# Shaping a minibinder for ribosomal protein S1

The target was a sequence from Streptomyces small subunit ribosomal protein S1, and the binder was a helical protein of 91 residues. All structures and changes in binding described here were predicted by a model, not measured.

Target sequence: MQNINNLQPGTVCRGVVTAASATILFVDLDGVPGVVTAPNLSWRRFTHPEQVAQIGEEVVAVVLSIDTDRNQVSLSLKELQHDPFVDFAATQLGTTTTGTVDKVTPIGVFLTLQQDISGLLPAADLTGALKSAEIGEEYNVVVSSINLNERRITLAPTG

Starting design: MKPIDLAIFIVEGALEWVENYPELVPDEFMKNAAKSMIKDFKKMGVLNDELYKILKELEKNEEKTENAKLKERIKLLKKAKKVLEEIKKSQ

Structure prediction before any mutation:
Amino acid sequence: MQNINNLQPGTVCRGVVTAASATILFVDLDGVPGVVTAPNLSWRRFTHPEQVAQIGEEVVAVVLSIDTDRNQVSLSLKELQHDPFVDFAATQLGTTTTGTVDKVTPIGVFLTLQQDISGLLPAADLTGALKSAEIGEEYNVVVSSINLNERRITLAPTG
Amino acid sequence: MKPIDLAIFIVEGALEWVENYPELVPDEFMKNAAKSMIKDFKKMGVLNDELYKILKELEKNEEKTENAKLKERIKLLKKAKKVLEEIKKSQ
């Protein structure tokens, strides 16, 4: 049986998902209660925590903090997962790519470039057909800047 | 974990995500989370009329801009947490 006093931030541990709420996966760390809150579940978008890991599934997690008052350990799954935004950032700056219109807003047009990776073509840069862009339409765009900390991609029109 | 403490934890999880990683929080997640909170908190015996109204507003959130939508989500989640804290103190 795992003892909570033997865990510290940074510890990598195995556990089994025992329950889920709208925003939390509960994980049993061999007798120690663990929780994974929504921001620590995945680098991908999800609409319910069970999409990331199902009840009964074994997971590997990193200890973020220990809360002895609540008798629980806060965990991260995503710290051990591949972050697809980083790969995009390392390879796609300055490239021309095809985006699919996801949203049209007063600040610009959001286009999906890859699964769960979207960029903004600012309203000030809209030209031609893009001024009347509709959801689902495809356009060639240039990846003009990337901010890794904000996870933001700015797009420019081609040509 | 006591039902009221679990309810607070659930709300805290959503608030943490919305405040720190807003770009990863789909509109559908917020709608589903609000619906699930209403259902779960009723079952747990911690859903009063004030909390119900807050969670229905969270489910509905029709603000026009992403920034306004984000501010409203944070506001409503903080209100929900405060109501739950008040319920906890009354136990």

The binder's first helix lay across a largely nonpolar surface. Its Leu6 touched target Phe26, its Phe9 met target Ile24 and Val35, and its Trp17 and Tyr21 gathered around target Pro39. The second helix rested against target Ala22, Thr23 and Thr47. Binder Glu23 and Glu66 formed salt bridges with target Arg151 and Lys103, respectively.

Each design was made from, and compared with, the best so far, called the parent. Mutations always refer to the binder.

## Design 1

Phe29, which packed against target Thr23 and Thr47, was changed to Ser. The design ranked better and became the parent. Ser29 formed a hydrogen bond to the backbone of target Phe46, which may have outweighed the lost packing in this pose.

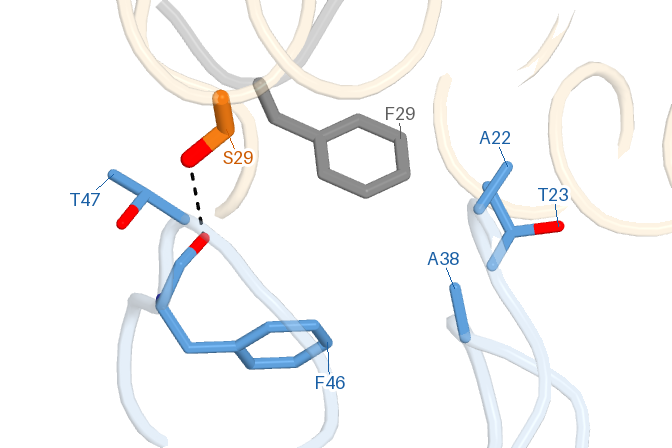
Phe29 to Ser near target Thr23, Phe46 and Thr47, with the old side chain gray, the new one orange and target residues blue. Dashes in these pictures mark polar contacts in a single prediction; the text goes by what most predictions agree on, which may be fewer bonds.

## Design 2

The mutations were Trp17 to Tyr, Ala33 to Val and Lys82 to Glu. Trp17 lay against target Ala38, Pro39 and Phe46, Ala33 grazed target Ala22 and Thr23, and Lys82 had no steady contact. The result was a large predicted loss. No reliable pose emerged, so the cause could not be traced.

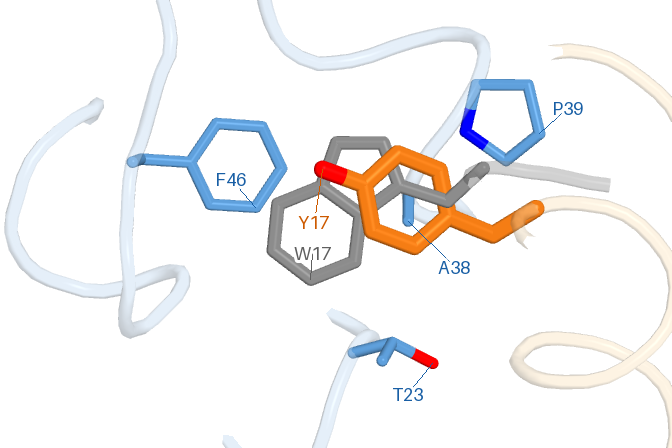
Trp17 to Tyr near target Ala38, Pro39 and Phe46.

## Design 3

Gly13, which brushed target Thr37 and Pro39, became Asn. It was joined by Pro22 to Trp and Asn67 to Gln, at positions without lasting contact. This design ranked far higher and replaced the parent.

Asn13 packed against target Ile24 and Thr37, and Gln67 reached target Pro106, while Trp22 found no steady partner. The pose shifted, bringing Ala33 and Met37 onto target Ala22 and Phe9 onto target Arg70, although Ile10 lost its backbone hydrogen bond to target Thr23. Filling the space beside glycine plausibly helped, but no mutation was tested alone.

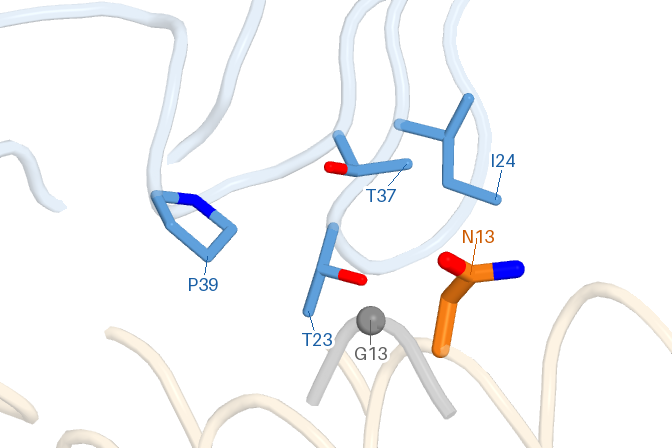
Gly13 to Asn near target Ile24, Thr37 and Pro39.

## Design 4

Trp17 to Tyr and Ala33 to Val were combined with Met37 to Phe. Trp17 touched target Thr23, Ala38, Pro39 and Phe46, and the other two sat on target Ala22. The set was expected to reduce affinity sharply and was dropped. Crowding at target Ala22 was possible, but there was no dependable pose to examine.

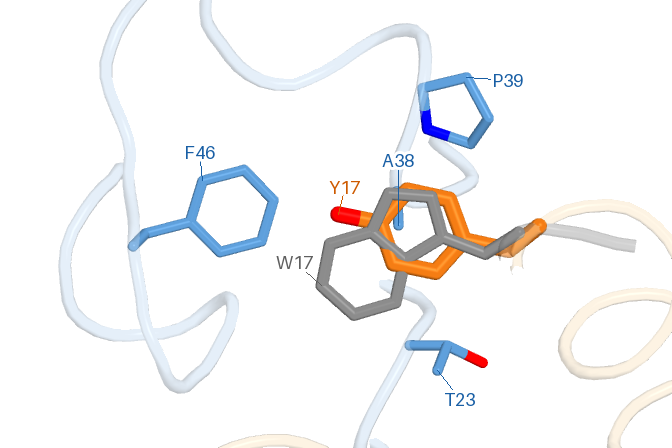
Trp17 to Tyr beside target Thr23, Ala38, Pro39 and Phe46.

## Design 5

This design carried Phe9 to Thr, Asn13 to His and Ser36 to Asn. Phe9 covered target Ile24, Val35 and Arg70, Asn13 met target Ile24 and Thr37, and Ser36 hydrogen-bonded to the backbone of target Ala22. It ranked far worse. The model could not place it with confidence, and the loss of the large ring at position 9 was one possible cause.

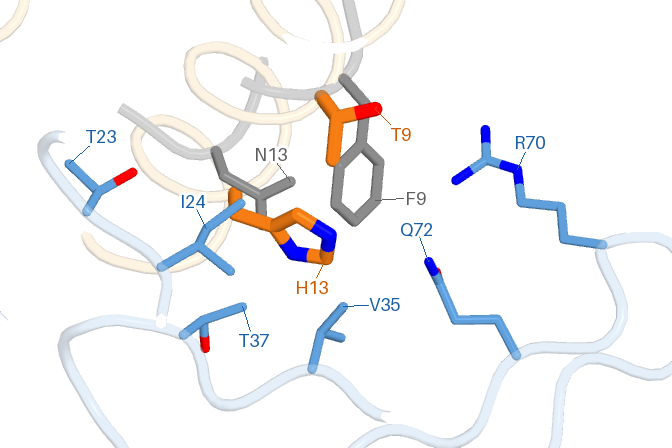
Phe9 to Thr and Asn13 to His near target Ile24, Val35, Thr37 and Arg70.

## Design 6

Phe9, on the same patch, became Met. Tyr21, on target Pro39, became Gly, and Glu66, against target Lys103, became Val. Together they were predicted to be very harmful, and no clear pose remained. Two aromatic contacts had been removed at once, and glycine may also have loosened the helix.

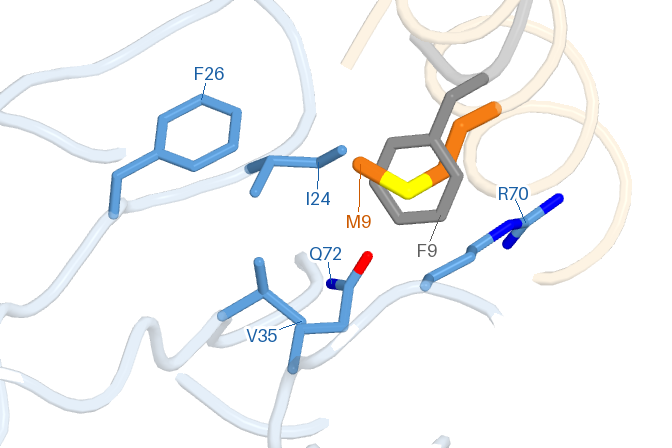
Phe9 to Met near target Ile24, Val35 and Arg70.

## Design 7

The mutations were Glu12 to Asp, Tyr21 to Arg and Gln67 to Glu. Glu12 skimmed target Arg70, while Tyr21 and Gln67 rested on target Pro39 and Pro106, respectively. The design ranked lower and was set aside. Asp12 and Arg21 held no steady contacts, Glu67 only grazed its proline, and Phe9 left target Arg70. Charged side chains probably suited these nonpolar proline rings poorly.

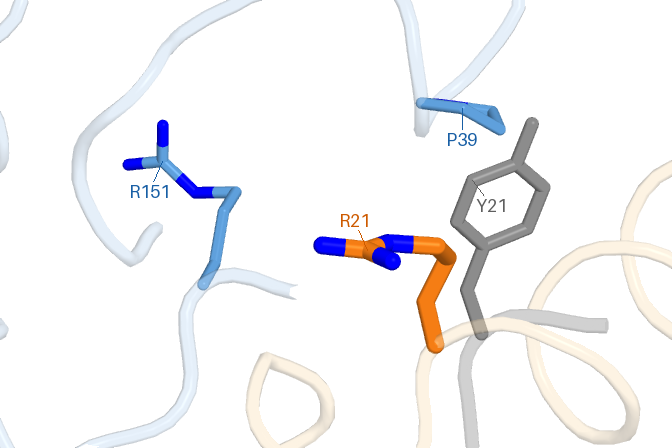
Tyr21 to Arg near target Pro39 and Arg151.

## Design 8

Ala33, packed against target Ala22, was changed to Val on its own. A large predicted loss followed. Val33 touched target Ala22 and Thr23, but Met37 lost target Ala22 and Asp40 lost its hydrogen bond to target Ser21. Valine branches close to the backbone and may have wedged the helix away from this loop. It could also account for designs 2 and 4.

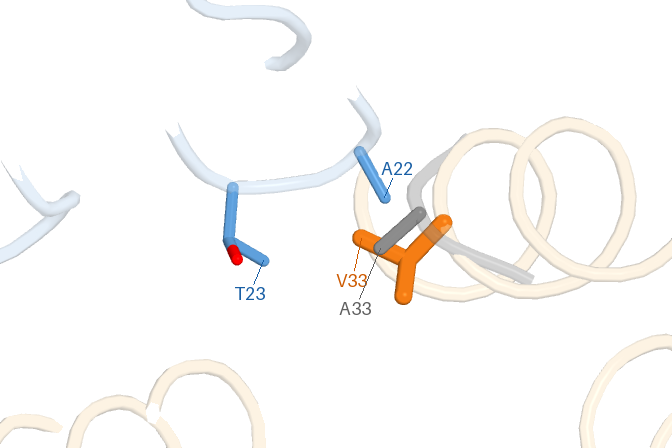
Ala33 to Val beside target Ala22 and Thr23.

## Design 9

Trp17 to Tyr was paired with Glu23 to Ile and Ser29 to Met. Trp17 occupied its site around target Pro39, Glu23 made a backbone hydrogen bond to target Arg45, and Ser29 bonded to the backbone of target Phe46 and touched target Thr47. The combination was expected to enhance affinity and became the parent.

Tyr17 kept target Thr23, Ala38 and Pro39 but released Phe46. Met29 packed against target Thr23, Phe46 and Thr47, Ile23 found target Phe110, and Val25 gained a backbone hydrogen bond to target Lys103. Added nonpolar contact probably contributed, and Tyr17 was tolerated in this company.

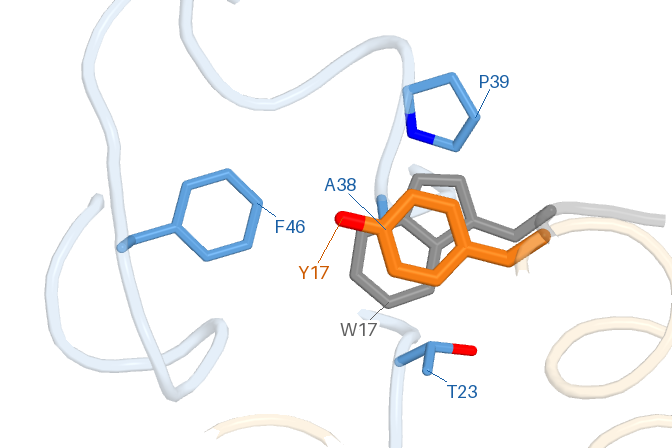
Trp17 to Tyr among target Thr23, Ala38, Pro39 and Phe46.

## Design 10

Phe9, now touching target Ile24, Phe26, Val35, Arg70 and Gln72, became Lys. Tyr21, on target Pro39, became His, and Met37, on target Ala22, became Leu. The design ranked far below the parent and lacked a credible pose. Lysine would have put a positive charge on a nonpolar patch beside an arginine, though the other mutations may have shared the blame.

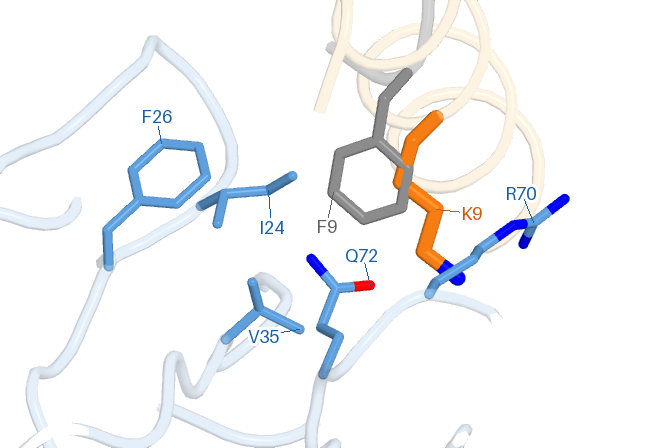
Phe9 to Lys near target Ile24, Phe26, Val35 and Arg70.

## Design 11

This design combined Ala14 to Gln, Glu28 to Leu and Glu66 to Gln. Ala14 barely reached target Thr23, Glu28 lay on target Thr47, and Glu66 touched target Thr105 and formed a salt bridge with target Lys103. The outcome was a predicted loss.

Gln14 gained a hydrogen bond to target Thr23, and Leu28 kept its partner. However, the salt bridge disappeared, as did Val25's bond to target Lys103 and Trp22's contact with target Thr105. These losses together may have outweighed the new bond.

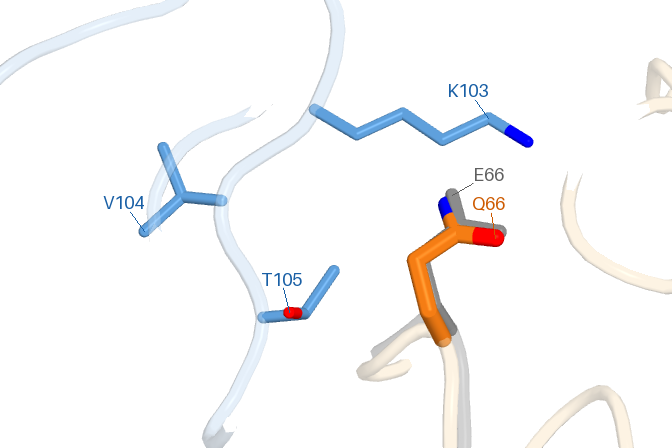
Glu66 to Gln near target Lys103 and Thr105.

## Design 12

Met1, in faint contact with target Arg70 and Gln72, became Gln. The mutation was predicted to be harmless but brought no gain, so the parent stayed. Gln1 touched the same residues just as lightly, suggesting that the terminus mattered little.

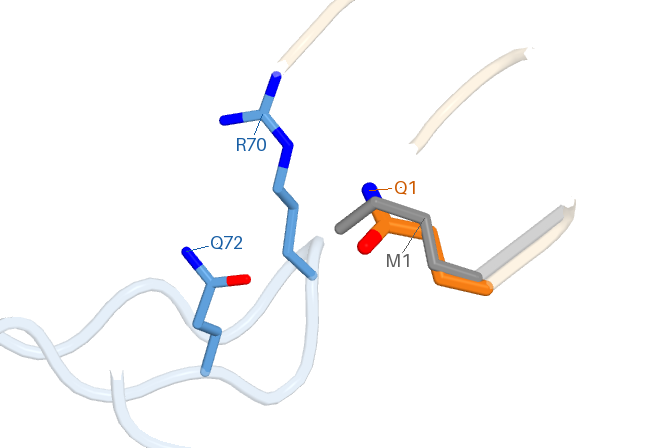
Met1 to Gln near target Arg70 and Gln72.

## Design 13

The mutations were Pro26 to Asn, Ala33 to Met and Glu66 to Met. Pro26 lay on target Arg45 and Thr47, Ala33 on target Ala22, and Glu66 on target Lys103 and Thr105. The design ranked about level with the parent, which was retained.

Asn26 made little contact and Met66 gave up the salt bridge, but Asn32 and Ser36 gained hydrogen bonds to target Thr47 and Ser21, respectively, perhaps in compensation. Met33 packed against target Ala22 and Thr23, suggesting that valine's problem had been shape more than size.

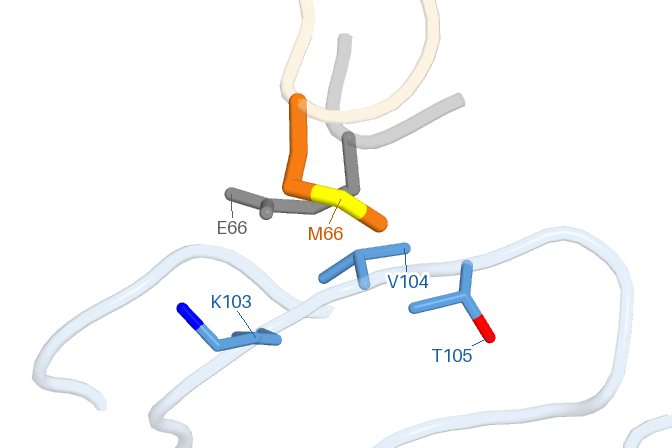
Glu66 to Met near target Lys103 and Thr105.

## Design 14

Leu6, on target Phe26, became Trp, and Tyr21, on target Pro39, became Phe. Ser36, hydrogen-bonded to the backbone of target Ala22, became Val. The design ranked worse and was discarded. Both new rings kept their partners, while Val36 traded the hydrogen bond for packing on target Ser21 and Ala22. That trade may have been costly, although Trp22 also lost target Thr105.

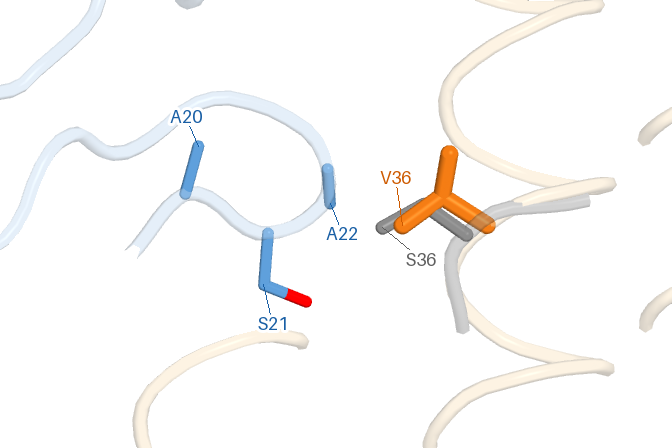
Ser36 to Val near target Ser21 and Ala22.

## Design 15

Phe9, on the patch around target Ile24 and Val35, was changed to Tyr. Predicted affinity was essentially unchanged, and Phe was kept. Tyr9 retained target Ile24 and Arg70 and hydrogen-bonded to target Gln72, but lost target Phe26 and Val35. The polar gain apparently balanced the reduced packing.

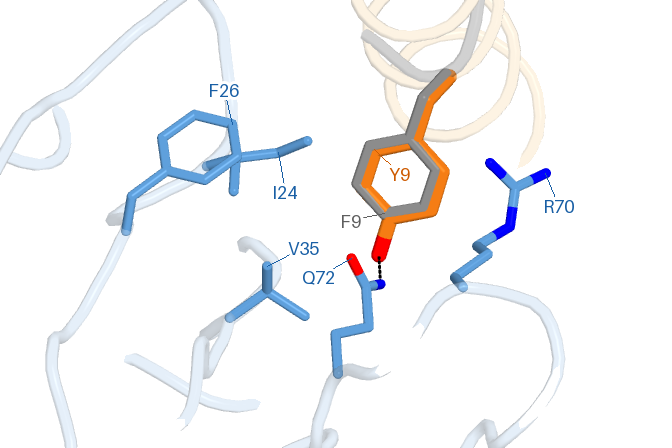
Phe9 to Tyr near target Ile24, Val35, Arg70 and Gln72.

## Design 16

The mutations were Asn13 to Gln, Pro26 to Phe and Met29 to Phe. Asn13 touched target Ile24, Pro26 met target Arg45 and Thr47, and Met29 met target Thr23, Phe46 and Thr47. The set gave a predicted gain and became the parent.

The longer Gln13 restored contact with target Thr37, and both rings kept their predecessors' partners, possibly covering them more fully. Tyr17 lost target Thr23. Position 29 had returned to its starting residue, so the advantage of Ser in design 1 may have depended on the earlier pose and neighbors.

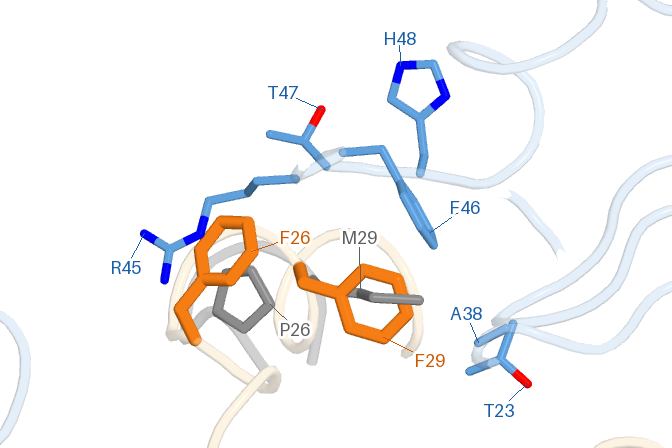
Met29 to Phe and Pro26 to Phe near target Thr23, Arg45, Phe46 and Thr47.

## Design 17

Asn32, hydrogen-bonded to the backbone of target Thr47, became Leu. The design ranked about the same and was not carried forward. Leu32 packed against target Thr47 and His48, seemingly an even exchange for the bond.

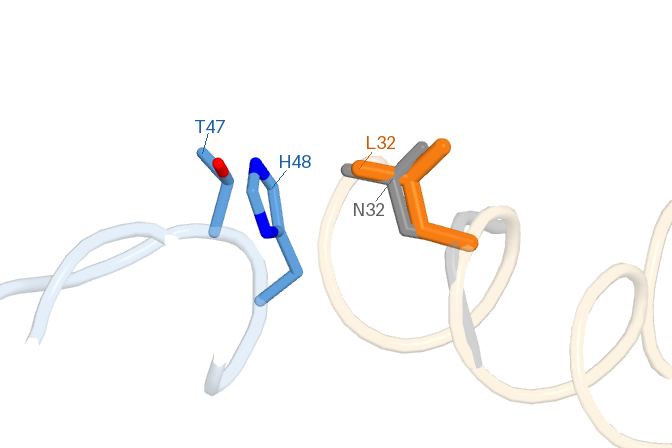
Asn32 to Leu near target Thr47 and His48.

## What the target wants from a binder

Design 16 was the best overall, ranking far above the start with a confidently predicted interface. It carried Gly13 to Gln, Trp17 to Tyr, Pro22 to Trp, Glu23 to Ile, Pro26 to Phe and Asn67 to Gln.

Final design: MKPIDLAIFIVEQALEYVENYWILVFDEFMKNAAKSMIKDFKKMGVLNDELYKILKELEKNEEKTEQAKLKERIKLLKKAKKVLEEIKKSQ

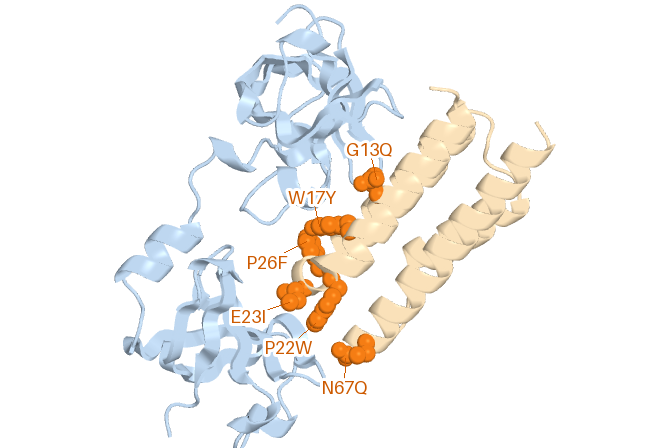
The final complex, with the target pale blue, the binder pale orange and side chains that differ from the start shown as orange spheres.

Along the first helix, the predictions favored Phe or Tyr at position 9 over target Ile24, an amide side chain at 13 reaching target Thr37, and aromatic rings at 17 and 21 around target Pro39. Binder Phe26 and Phe29 suited the target loop from Arg45 to Thr47, although position 29 accepted varied side chains. Binder Trp22, Ile23 and Gln67 extended the interface to target Thr105, Phe110 and Pro106, respectively. Against target Ala22, the preferred arrangement was Ala33, Met37 and a hydrogen-bonding Ser36.

The clearest thing to avoid was Val at 33. Designs that removed the ring at 9, or replaced Tyr21, Ser36 or Met37, also ranked lower, though each carried other mutations. Positions 1 and 32 tolerated the substitutions tried, and the salt bridge from Glu66 to target Lys103 appeared dispensable when other contacts made up for it.